# Fitting a nanobody to a bacterial antitoxin domain

A tryptophan, with its broad double ring, stands out among the helices and loops of this binding site. It belongs to our target, a bacterial antitoxin Xre/MbcA/ParS-like toxin-binding domain-containing protein, and our binder is a nanobody of 119 residues.

Target sequence: MSALLTEAQRVHDARHLSDRLIAEATGAAPSTARDWLAGRSVPTGSRADRLIELVEITDRLARVMDPEYIPIWLSRPLEVLDDDKPIERLAQGDYRSVAQLIGEIEYGVT

Starting nanobody: QVQLVESGGGLVQPGGSLRLSCAASGFAIIDYLMYWVRQAPGKGPEWLSHMSAFGSNAKYTDSVKGRFTISRDNAKNTLYLQMNSLKPDDTAVYYCVAKDIFNVLKSYWGQGTQVTVSS

Folding the sequences together gives this model.
Amino acid sequence: MSALLTEAQRVHDARHLSDRLIAEATGAAPSTARDWLAGRSVPTGSRADRLIELVEITDRLARVMDPEYIPIWLSRPLEVLDDDKPIERLAQGDYRSVAQLIGEIEYGVT
Amino acid sequence: QVQLVESGGGLVQPGGSLRLSCAASGFAIIDYLMYWVRQAPGKGPEWLSHMSAFGSNAKYTDSVKGRFTISRDNAKNTLYLQMNSLKPDDTAVYYCVAKDIFNVLKSYWGQGTQVTVSS
Repeated sequence: MSALLTEAQRVHDARHLSDRLIAEATGAAPSTARDWLAGRSVPTGSRADRLIELVEITDRLARVMDPEYIPIWLSRPLEVLDDDKPIERLAQGDYRSVAQLIGEIEYGVT
Repeated sequence: QVQLVESGGGLVQPGGSLRLSCAASGFAIIDYLMYWVRQAPGKGPEWLSHMSAFGSNAKYTDSVKGRFTISRDNAKNTLYLQMNSLKPDDTAVYYCVAKDIFNVLKSYWGQGTQVTVSS
């Protein structure tokens, strides 16, 4: 199995992201995300990049919150993101703003 | 109104132990990323440990790992820092900090409690 498909399954299973959230983060249709999770197809191009970024973001979030809350955080409009949802920023390729926010959450008190 | 109140500081000999408490009111500490931070005289604040929001994952800075333990009692809405094998370098004011993971600009600090490790 592709390493990328293994990571998609891990995000779904260990980070509690639905096929709809994975699709949203990658710019794919939900049926396409389901195909990835079933091993019927492999993401390529920008969709593969967005999935890699999603994996990295969810791993970092697990350091500051219970993994069951990761989908909630990703779906919540946040004032510091001009009321965008983190998942929307990820879909736009704006990994950097989301990663910086997580760093500020984790270490910004000092 | 949100409030954090630290207690349990004091004077202790090297090698001794203290347990710090941080009683929270106005919010449920399980919902927040909770921290212990200390500030020694003439130094900037130093992050020591935090406990994940909605969970129990704890992380520690290297200098306290193995000696200090962060814990939370949700029923009492209180955060703890168990400090063992204390050293003179641990002398500082210790602060409890809460951060809203949904609003990074909103953090709450207690008044601090003094810990002095001296012969």

Every structure and every shift in binding described here is computed, and none has been checked by experiment. Numbering runs sequentially along each chain and follows no antibody scheme.

At the outset, the binder's CDR2 loop lies against target Val64, Met65 and Asp66. CDR3 covers that tryptophan, Trp73, and its neighbours, while CDR1 and the framework reach the target's tail at Val109 and Thr110. Each variant is built on the best design so far, which we call the parent sequence.

## Gly55Arg

Assume Gly55Arg is introduced in CDR2. Is binding predicted to drop?

Result: Yes, it is predicted to drop sharply. Gly55 only grazes target Asp66, and with arginine the complex cannot be modelled reliably. A positive charge near an aspartate sounds attractive, but the loop may need glycine's small size or backbone freedom. We keep the starting sequence.

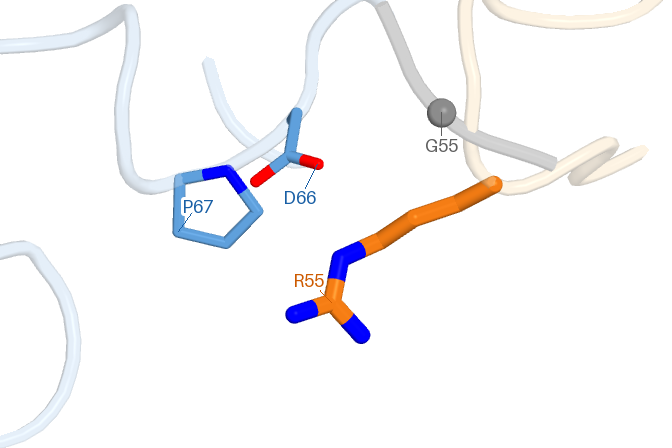
Gly55Arg beside target Asp66 and Pro67, with the old side chain in gray, the new one in orange and target residues in blue. Here and below, any dashes link polar atoms that lie close in one sampled model; the text counts only contacts that most of the models share.

## Tyr35Asp and Ser52Lys

Would a variant with Tyr35Asp and Ser52Lys bind better or worse than the parent sequence?

Result: Far worse, by prediction. In the parent, Tyr35 of CDR1 hydrogen-bonds to the backbone of target Ile105 and rests on Val109, while Ser52 of CDR2 lies against target Val64 and Met65. The variant yields no trustworthy structure. Charges plausibly suit these nonpolar patches poorly, though we cannot divide the blame.

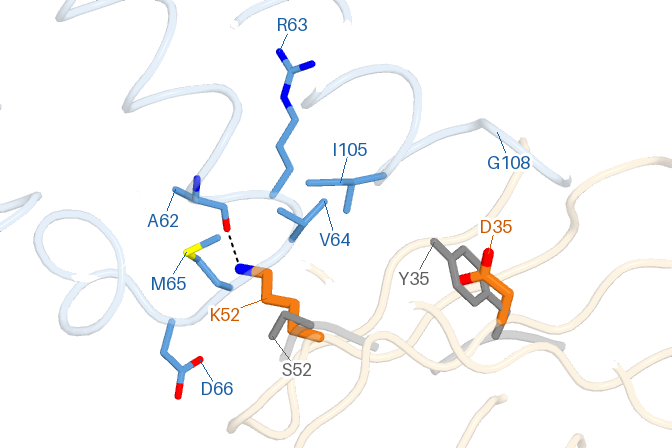
Tyr35Asp and Ser52Lys, with target Val64, Met65 and Ile105.

## Ser52Asn and Phe102Ala

Should Ser52Asn with Phe102Ala be considered a gain-of-binding variant?

Result: No, it is predicted to lose binding heavily. The parent's Phe102, in CDR3, nestles against target Trp73, Arg76 and Leu78. Alanine removes that ring, while asparagine adds bulk beside target Val64 and Met65. Either could hurt, and the modelled complex is too uncertain to tell us which.

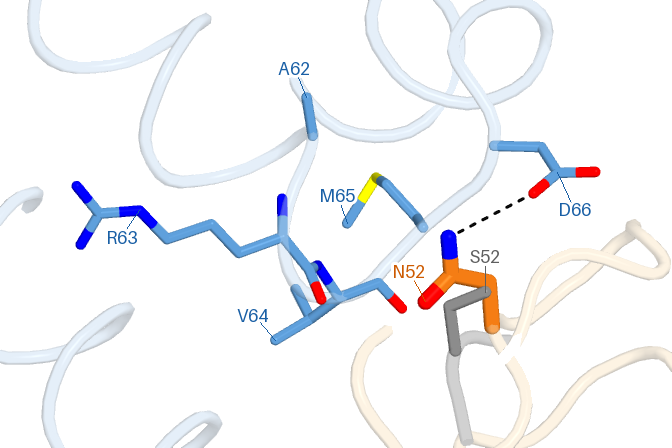
Ser52Asn near target Val64, Met65 and Asp66.

## Lys99Asp and Leu105Val

How do Lys99Asp and Leu105Val, both in CDR3, affect this binder?

Result: It probably underperforms the parent sequence by a wide margin. Binder Lys99 originally leans on target Ile105, and binder Leu105 on target Val80. Both replacements are shorter and one reverses a charge, so lost reach or altered electrostatics may explain why no dependable binding arrangement emerges.

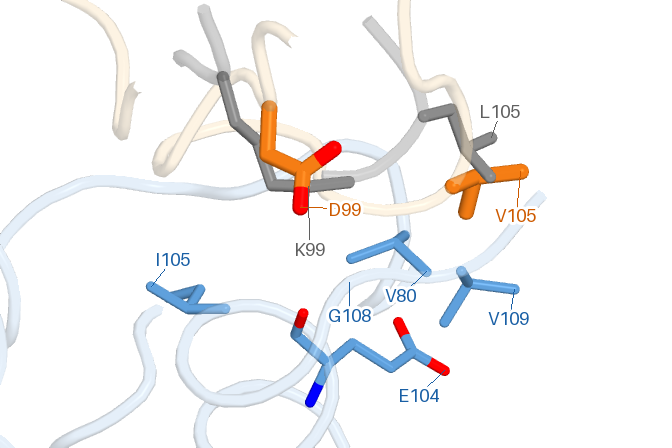
Lys99Asp and Leu105Val, with target Val80, Glu104 and Ile105.

## Ser52Trp and Phe102Met

Suppose we introduce Ser52Trp and Phe102Met. Is binding predicted to drop?

Result: Yes, a steep drop is predicted, and the new contacts cannot be established. Tryptophan may be too large for serine's place beside target Val64 and Met65. Methionine remains hydrophobic but offers target Trp73 no flat aromatic face.

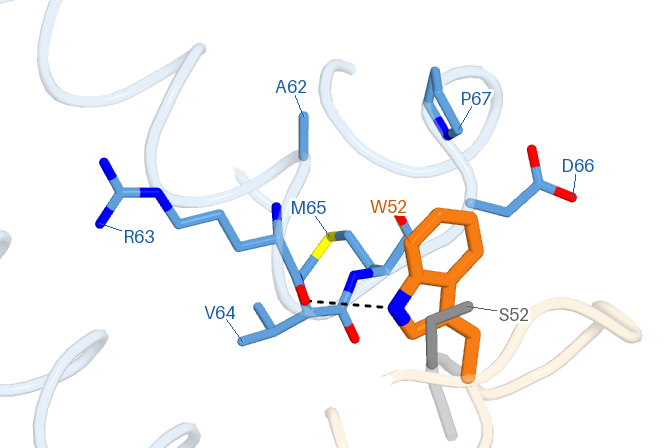
Ser52Trp alongside the target stretch from Ala62 to Pro67.

## Ala53Val and Phe102Tyr

Would Ala53Val with Phe102Tyr bind better or worse than the parent sequence?

Result: Much worse, the prediction says. Ala53 in CDR2 forms backbone-to-backbone hydrogen bonds with target Val64 and Asp66, which a branched valine might disturb. Tyrosine brings a hydroxyl to the patch around target Trp73 and Leu78, where it may lack a partner. Without a credible structure, both ideas remain guesses.

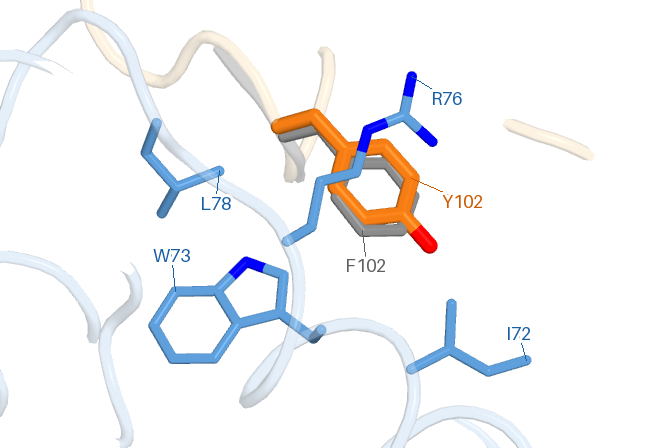
Phe102Tyr among target Ile72, Trp73, Arg76 and Leu78.

## Leu33Phe and Ser52Lys

Should we count Leu33Phe with Ser52Lys as a gain of binding?

Result: No, it loses predicted binding. In CDR1, Phe33 keeps leucine's contacts with target Val64 and Ile105 and adds Glu106. Lys52 keeps serine's contacts, reaches target Arg63 and hydrogen-bonds to the backbone of Ala62. Elsewhere, however, binder Val37, Val97 and Val104 let go of target Thr110, Val109 and Val80, respectively. The larger side chains may make their local gains by displacing the rest of the binder.

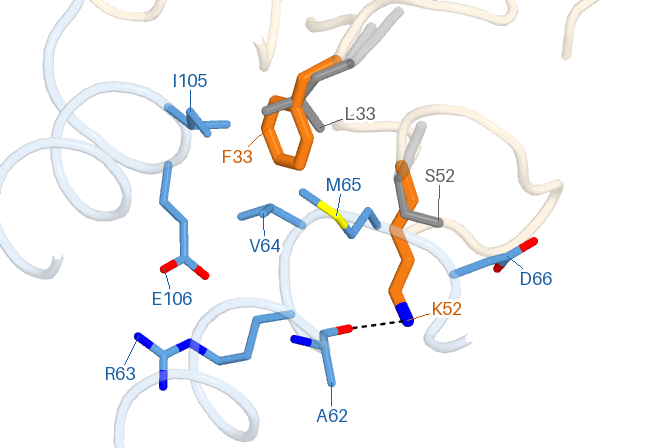
Leu33Phe and Ser52Lys, with target Ala62, Val64, Ile105 and Glu106.

## His50Lys

How does His50Lys, in CDR2, compare with the parent sequence?

Result: It probably falls far short. His50 lies against target Glu106, so we might expect lysine to form a salt bridge, yet no convincing complex appears. Perhaps the compact ring fits where a long, charged chain cannot. Our parent is still the starting sequence.

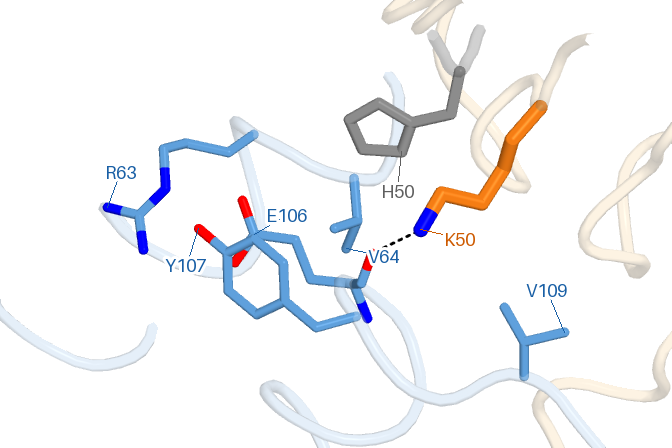
His50Lys near target Arg63, Glu106 and Tyr107.

## Ala53Leu and Val104Leu

Assume Ala53Leu and Val104Leu are made together. Do we expect binding to drop?

Result: Yes, it is expected to drop a long way. Val104 in CDR3 sits among target Val80, Leu101, Glu104 and Ile105, and Ala53 lies close to the target backbone. Leucine could crowd either place, although the variant's placement is too doubtful to show this.

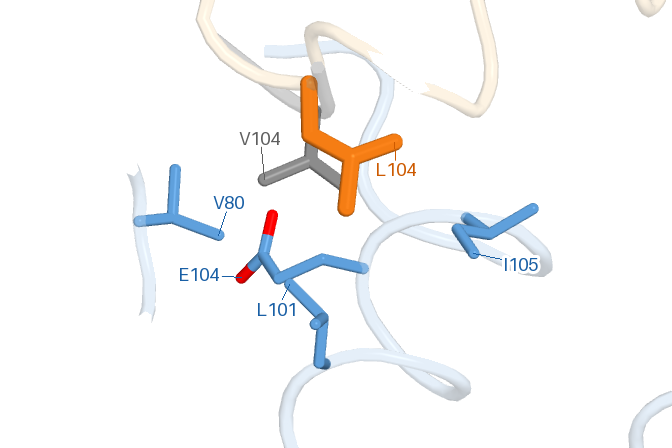
Val104Leu among target Val80, Leu101, Glu104 and Ile105.

## Ala53Pro

Would the Ala53Pro variant bind better or worse than the parent sequence?

Result: Far better, by prediction. Alanine's backbone hydrogen bonds to target Val64 and Asp66 disappear, and proline settles against target Tyr69. Its neighbours now engage target Asp66: Ser52 through a hydrogen bond, and Phe54 through packing and a backbone hydrogen bond. Binder Ile101 gives up its packing against target Trp73.

Proline has no amide hydrogen to donate, but its ring restricts the backbone, as valine and leucine cannot. It plausibly holds CDR2 in a shape that suits the aspartate. This variant becomes the parent sequence.

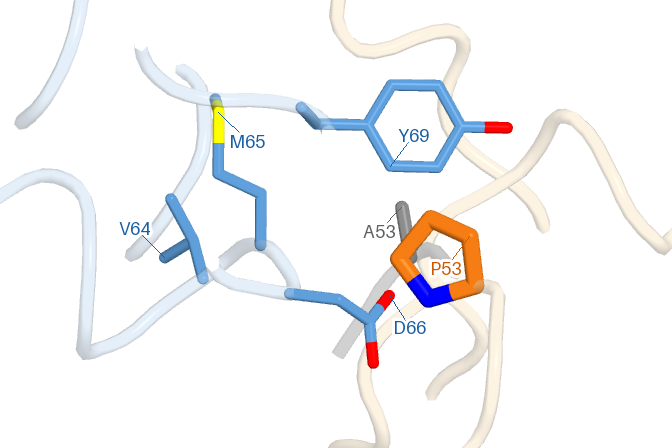
Ala53Pro, with target Val64, Met65, Asp66 and Tyr69.

## Gly55Arg alongside Pro53

With Pro53 in place, should Gly55Arg be considered a gain-of-binding variant?

Result: No, the predicted loss is large. Gly55 now hydrogen-bonds to target Asp66 through its backbone, whereas arginine merely rests against it. Binder Phe54 and Ser56 lose their backbone bonds to that aspartate too. Arginine fares badly in both backgrounds, suggesting that glycine permits the turn this loop needs, so Gly55 stays.

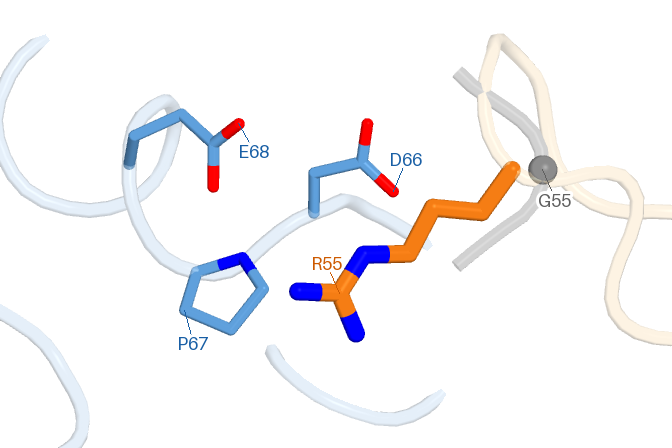
Gly55Arg beside target Asp66, Pro67 and Glu68.

## Phe54Gly and Val104Pro

How do Phe54Gly and Val104Pro affect the binder?

Result: It probably outperforms the parent sequence. Gly54 surrenders the ring's contacts with target Asp66, Glu68 and Tyr69 but keeps the backbone bond to Asp66, and binder Pro53 now reaches target Met65. Pro104 retains valine's contacts with target Leu101 and Ile105. Glycine may ease the CDR2 turn, or proline may steady CDR3; the pair does not separate them. Both changes are carried forward.

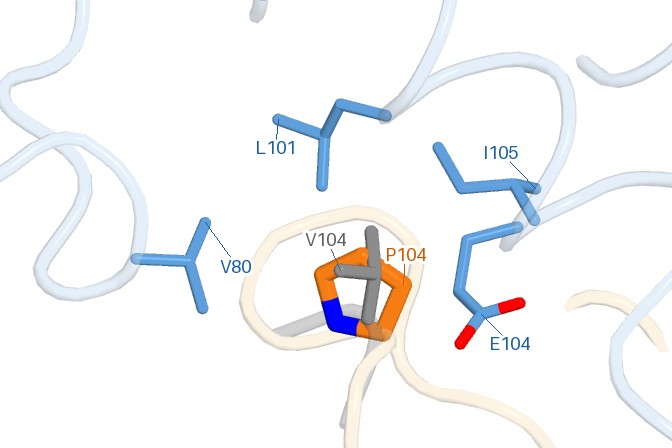
Val104Pro, with target Val80, Leu101, Glu104 and Ile105.

## Ile101Phe

Suppose Ile101Phe is introduced in CDR3. Is binding predicted to drop?

Result: Yes, the predicted drop is large. Like isoleucine, phenylalanine touches target Met65, Trp73 and Ile105 and bonds to Trp73 through its backbone. It loses target Tyr69, however, and binder Ser56 stops packing against target Asp66. These modest differences hardly explain so great a fall, though a flat ring may fit less well than a branched chain. We keep Ile101.

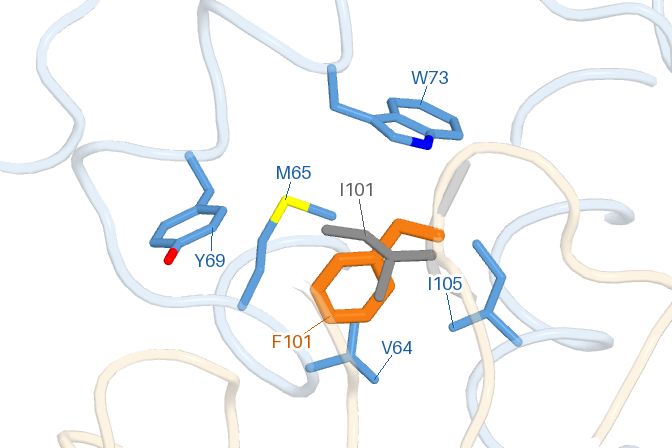
Ile101Phe among target Met65, Tyr69, Trp73 and Ile105.

## Gly54Phe and Asn57Lys

Would Gly54Phe with Asn57Lys, both in CDR2, bind better or worse than the parent sequence?

Result: Far worse, as modelled. Phe54 recovers its contacts with target Asp66, Glu68 and Tyr69, and binder Asp31 gains a hydrogen bond to Tyr69, but binder Ser56 loses its packing against Asp66. Where Asn57 only brushes the target, lysine puts a positive charge near target Arg15. Repulsion, the loss of glycine or both may be responsible, and neither change is kept.

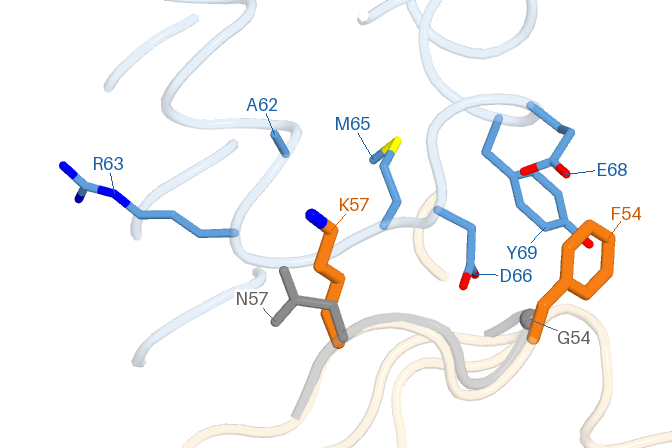
Gly54Phe and Asn57Lys, with target Arg63, Asp66, Glu68 and Tyr69.

## Leu33Ile and Ser107Ile

Should Leu33Ile with Ser107Ile be considered a gain-of-binding variant?

Result: Yes, it gains predicted binding. Ser107 in CDR3 has no stable partner, whereas isoleucine meets target Val109. Ile33 only skims target Val64 and Ile105, where leucine sits more closely. Binder Lys99 trades packing against target Ile105 for hydrogen bonds to the backbones of target Ile105 and Tyr107, and binder Asn103 reaches target Val80.

In exchange, binder Tyr35 loses its bond to target Ile105, and binder Lys59 its salt bridge with target Glu106. A better fit around the target's tail may outweigh these losses, though neither change can be credited alone. Both enter the parent sequence.

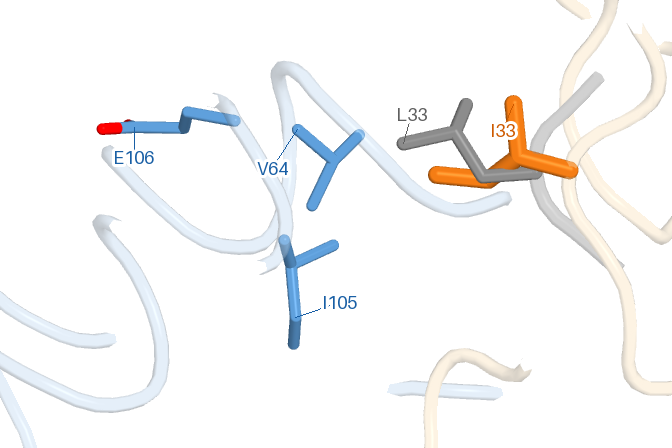
Leu33Ile near target Val64, Ile105 and Glu106.

## Gly54Tyr and Leu105Phe

How does a variant with Gly54Tyr and Leu105Phe compare with this parent?

Result: It probably underperforms. Tyr54 adds packing against target Asp66, Glu68 and Tyr69, and Phe105 presses on target Glu104, which leucine scarcely reaches. Other contacts shift both ways, and the losses include the bond from binder Lys99 to target Tyr107 and the contact of binder Trp109 with target Val109. Again a ring at position 54 accompanies a setback, though never as the sole change. The parent stands.

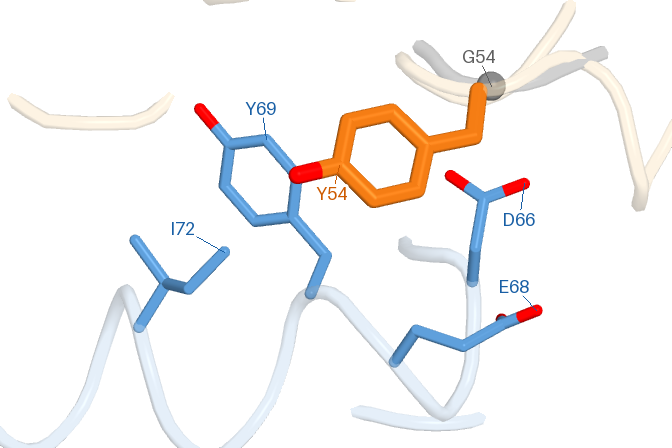
Gly54Tyr, with target Asp66, Glu68, Tyr69 and Ile72.

## Tyr35Glu

Assume Tyr35Glu is introduced. Is binding predicted to drop?

Result: Yes, it is predicted to fall sharply. Glutamate still touches target Val109, but binder Lys99 loses its bond to target Tyr107 while gaining packing nearby, and binder Asn103 leaves target Val80. Burying a carboxylate beside a nonpolar residue is probably costly, which also fits the earlier variant containing Tyr35Asp. Tyrosine stays.

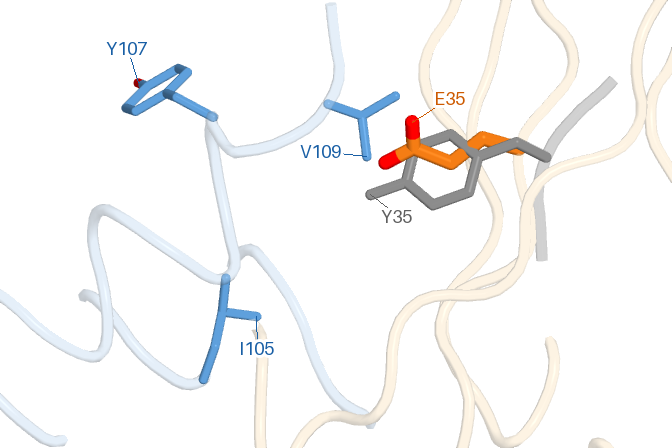
Tyr35Glu beside target Ile105, Tyr107 and Val109.

## Ile30Ser and Asn57Val

Would Ile30Ser with Asn57Val bind better or worse than the parent sequence?

Result: Worse, by prediction. Position 30 in CDR1 keeps its backbone hydrogen bond to target Tyr69, and Val57, like asparagine, makes only glancing contact around target Ala62, Met65 and Asp66. The contacts do not explain this loss, and we retain the parent.

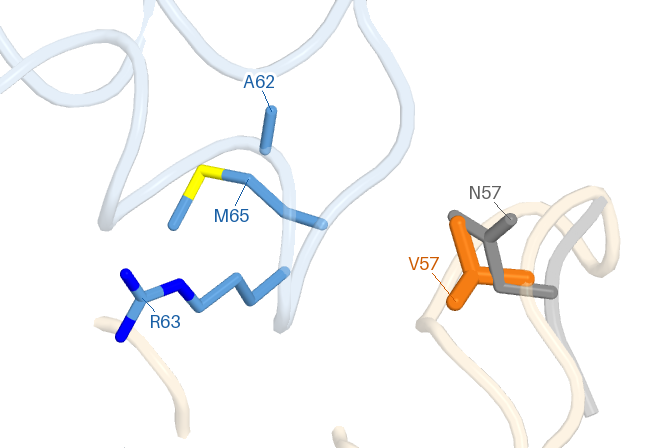
Asn57Val near target Ala62, Arg63 and Met65.

## What this target asks of a binder

The best design carries Leu33Ile, Ala53Pro, Phe54Gly, Val104Pro and Ser107Ile. It is predicted to bind far better than the starting nanobody, and its interface is modelled with confidence.

Final sequence: QVQLVESGGGLVQPGGSLRLSCAASGFAIIDYIMYWVRQAPGKGPEWLSHMSPGGSNAKYTDSVKGRFTISRDNAKNTLYLQMNSLKPDDTAVYYCVAKDIFNPLKIYWGQGTQVTVSS

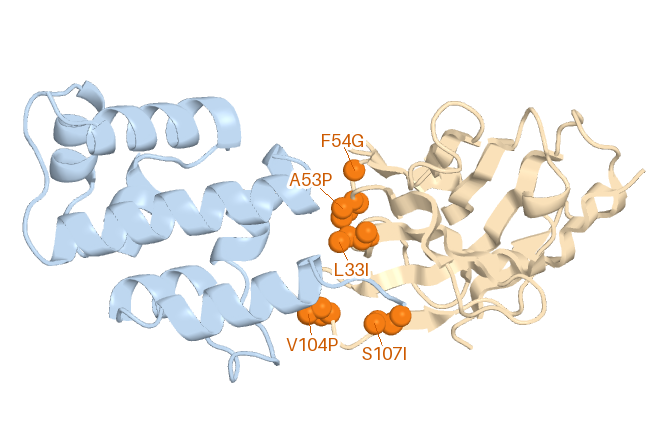
The whole final complex, with the target in pale blue, the binder in pale orange and the side chains that differ from the start as orange spheres.

Around target Asp66, the predictions favor a compact CDR2 turn. Pro53 rests on target Met65 and Tyr69, while the small residues Ser52, Gly54, Gly55 and Ser56 hydrogen-bond to the aspartate. Of the retained changes, only Ala53Pro shows its benefit in isolation.

Across the nonpolar surface, they favor hydrophobic side chains of matching shape: binder Ile101 against target Met65 and Tyr69, Phe102 against target Trp73 and Leu78, and Pro104 against target Leu101 and Ile105. At the tail, binder Tyr35, Val97, Ile107 and Trp109 gather around target Val109, while binder Lys99 bonds to the target backbone.

The predictions argue most directly against Gly55Arg, His50Lys, Ile101Phe and Tyr35Glu, each tested alone. Paired changes also caution against enlarging Ser52, putting a ring at position 54 or replacing Phe102. On this target, they tend to favor a well-shaped loop over the extra contacts that a bigger side chain can make.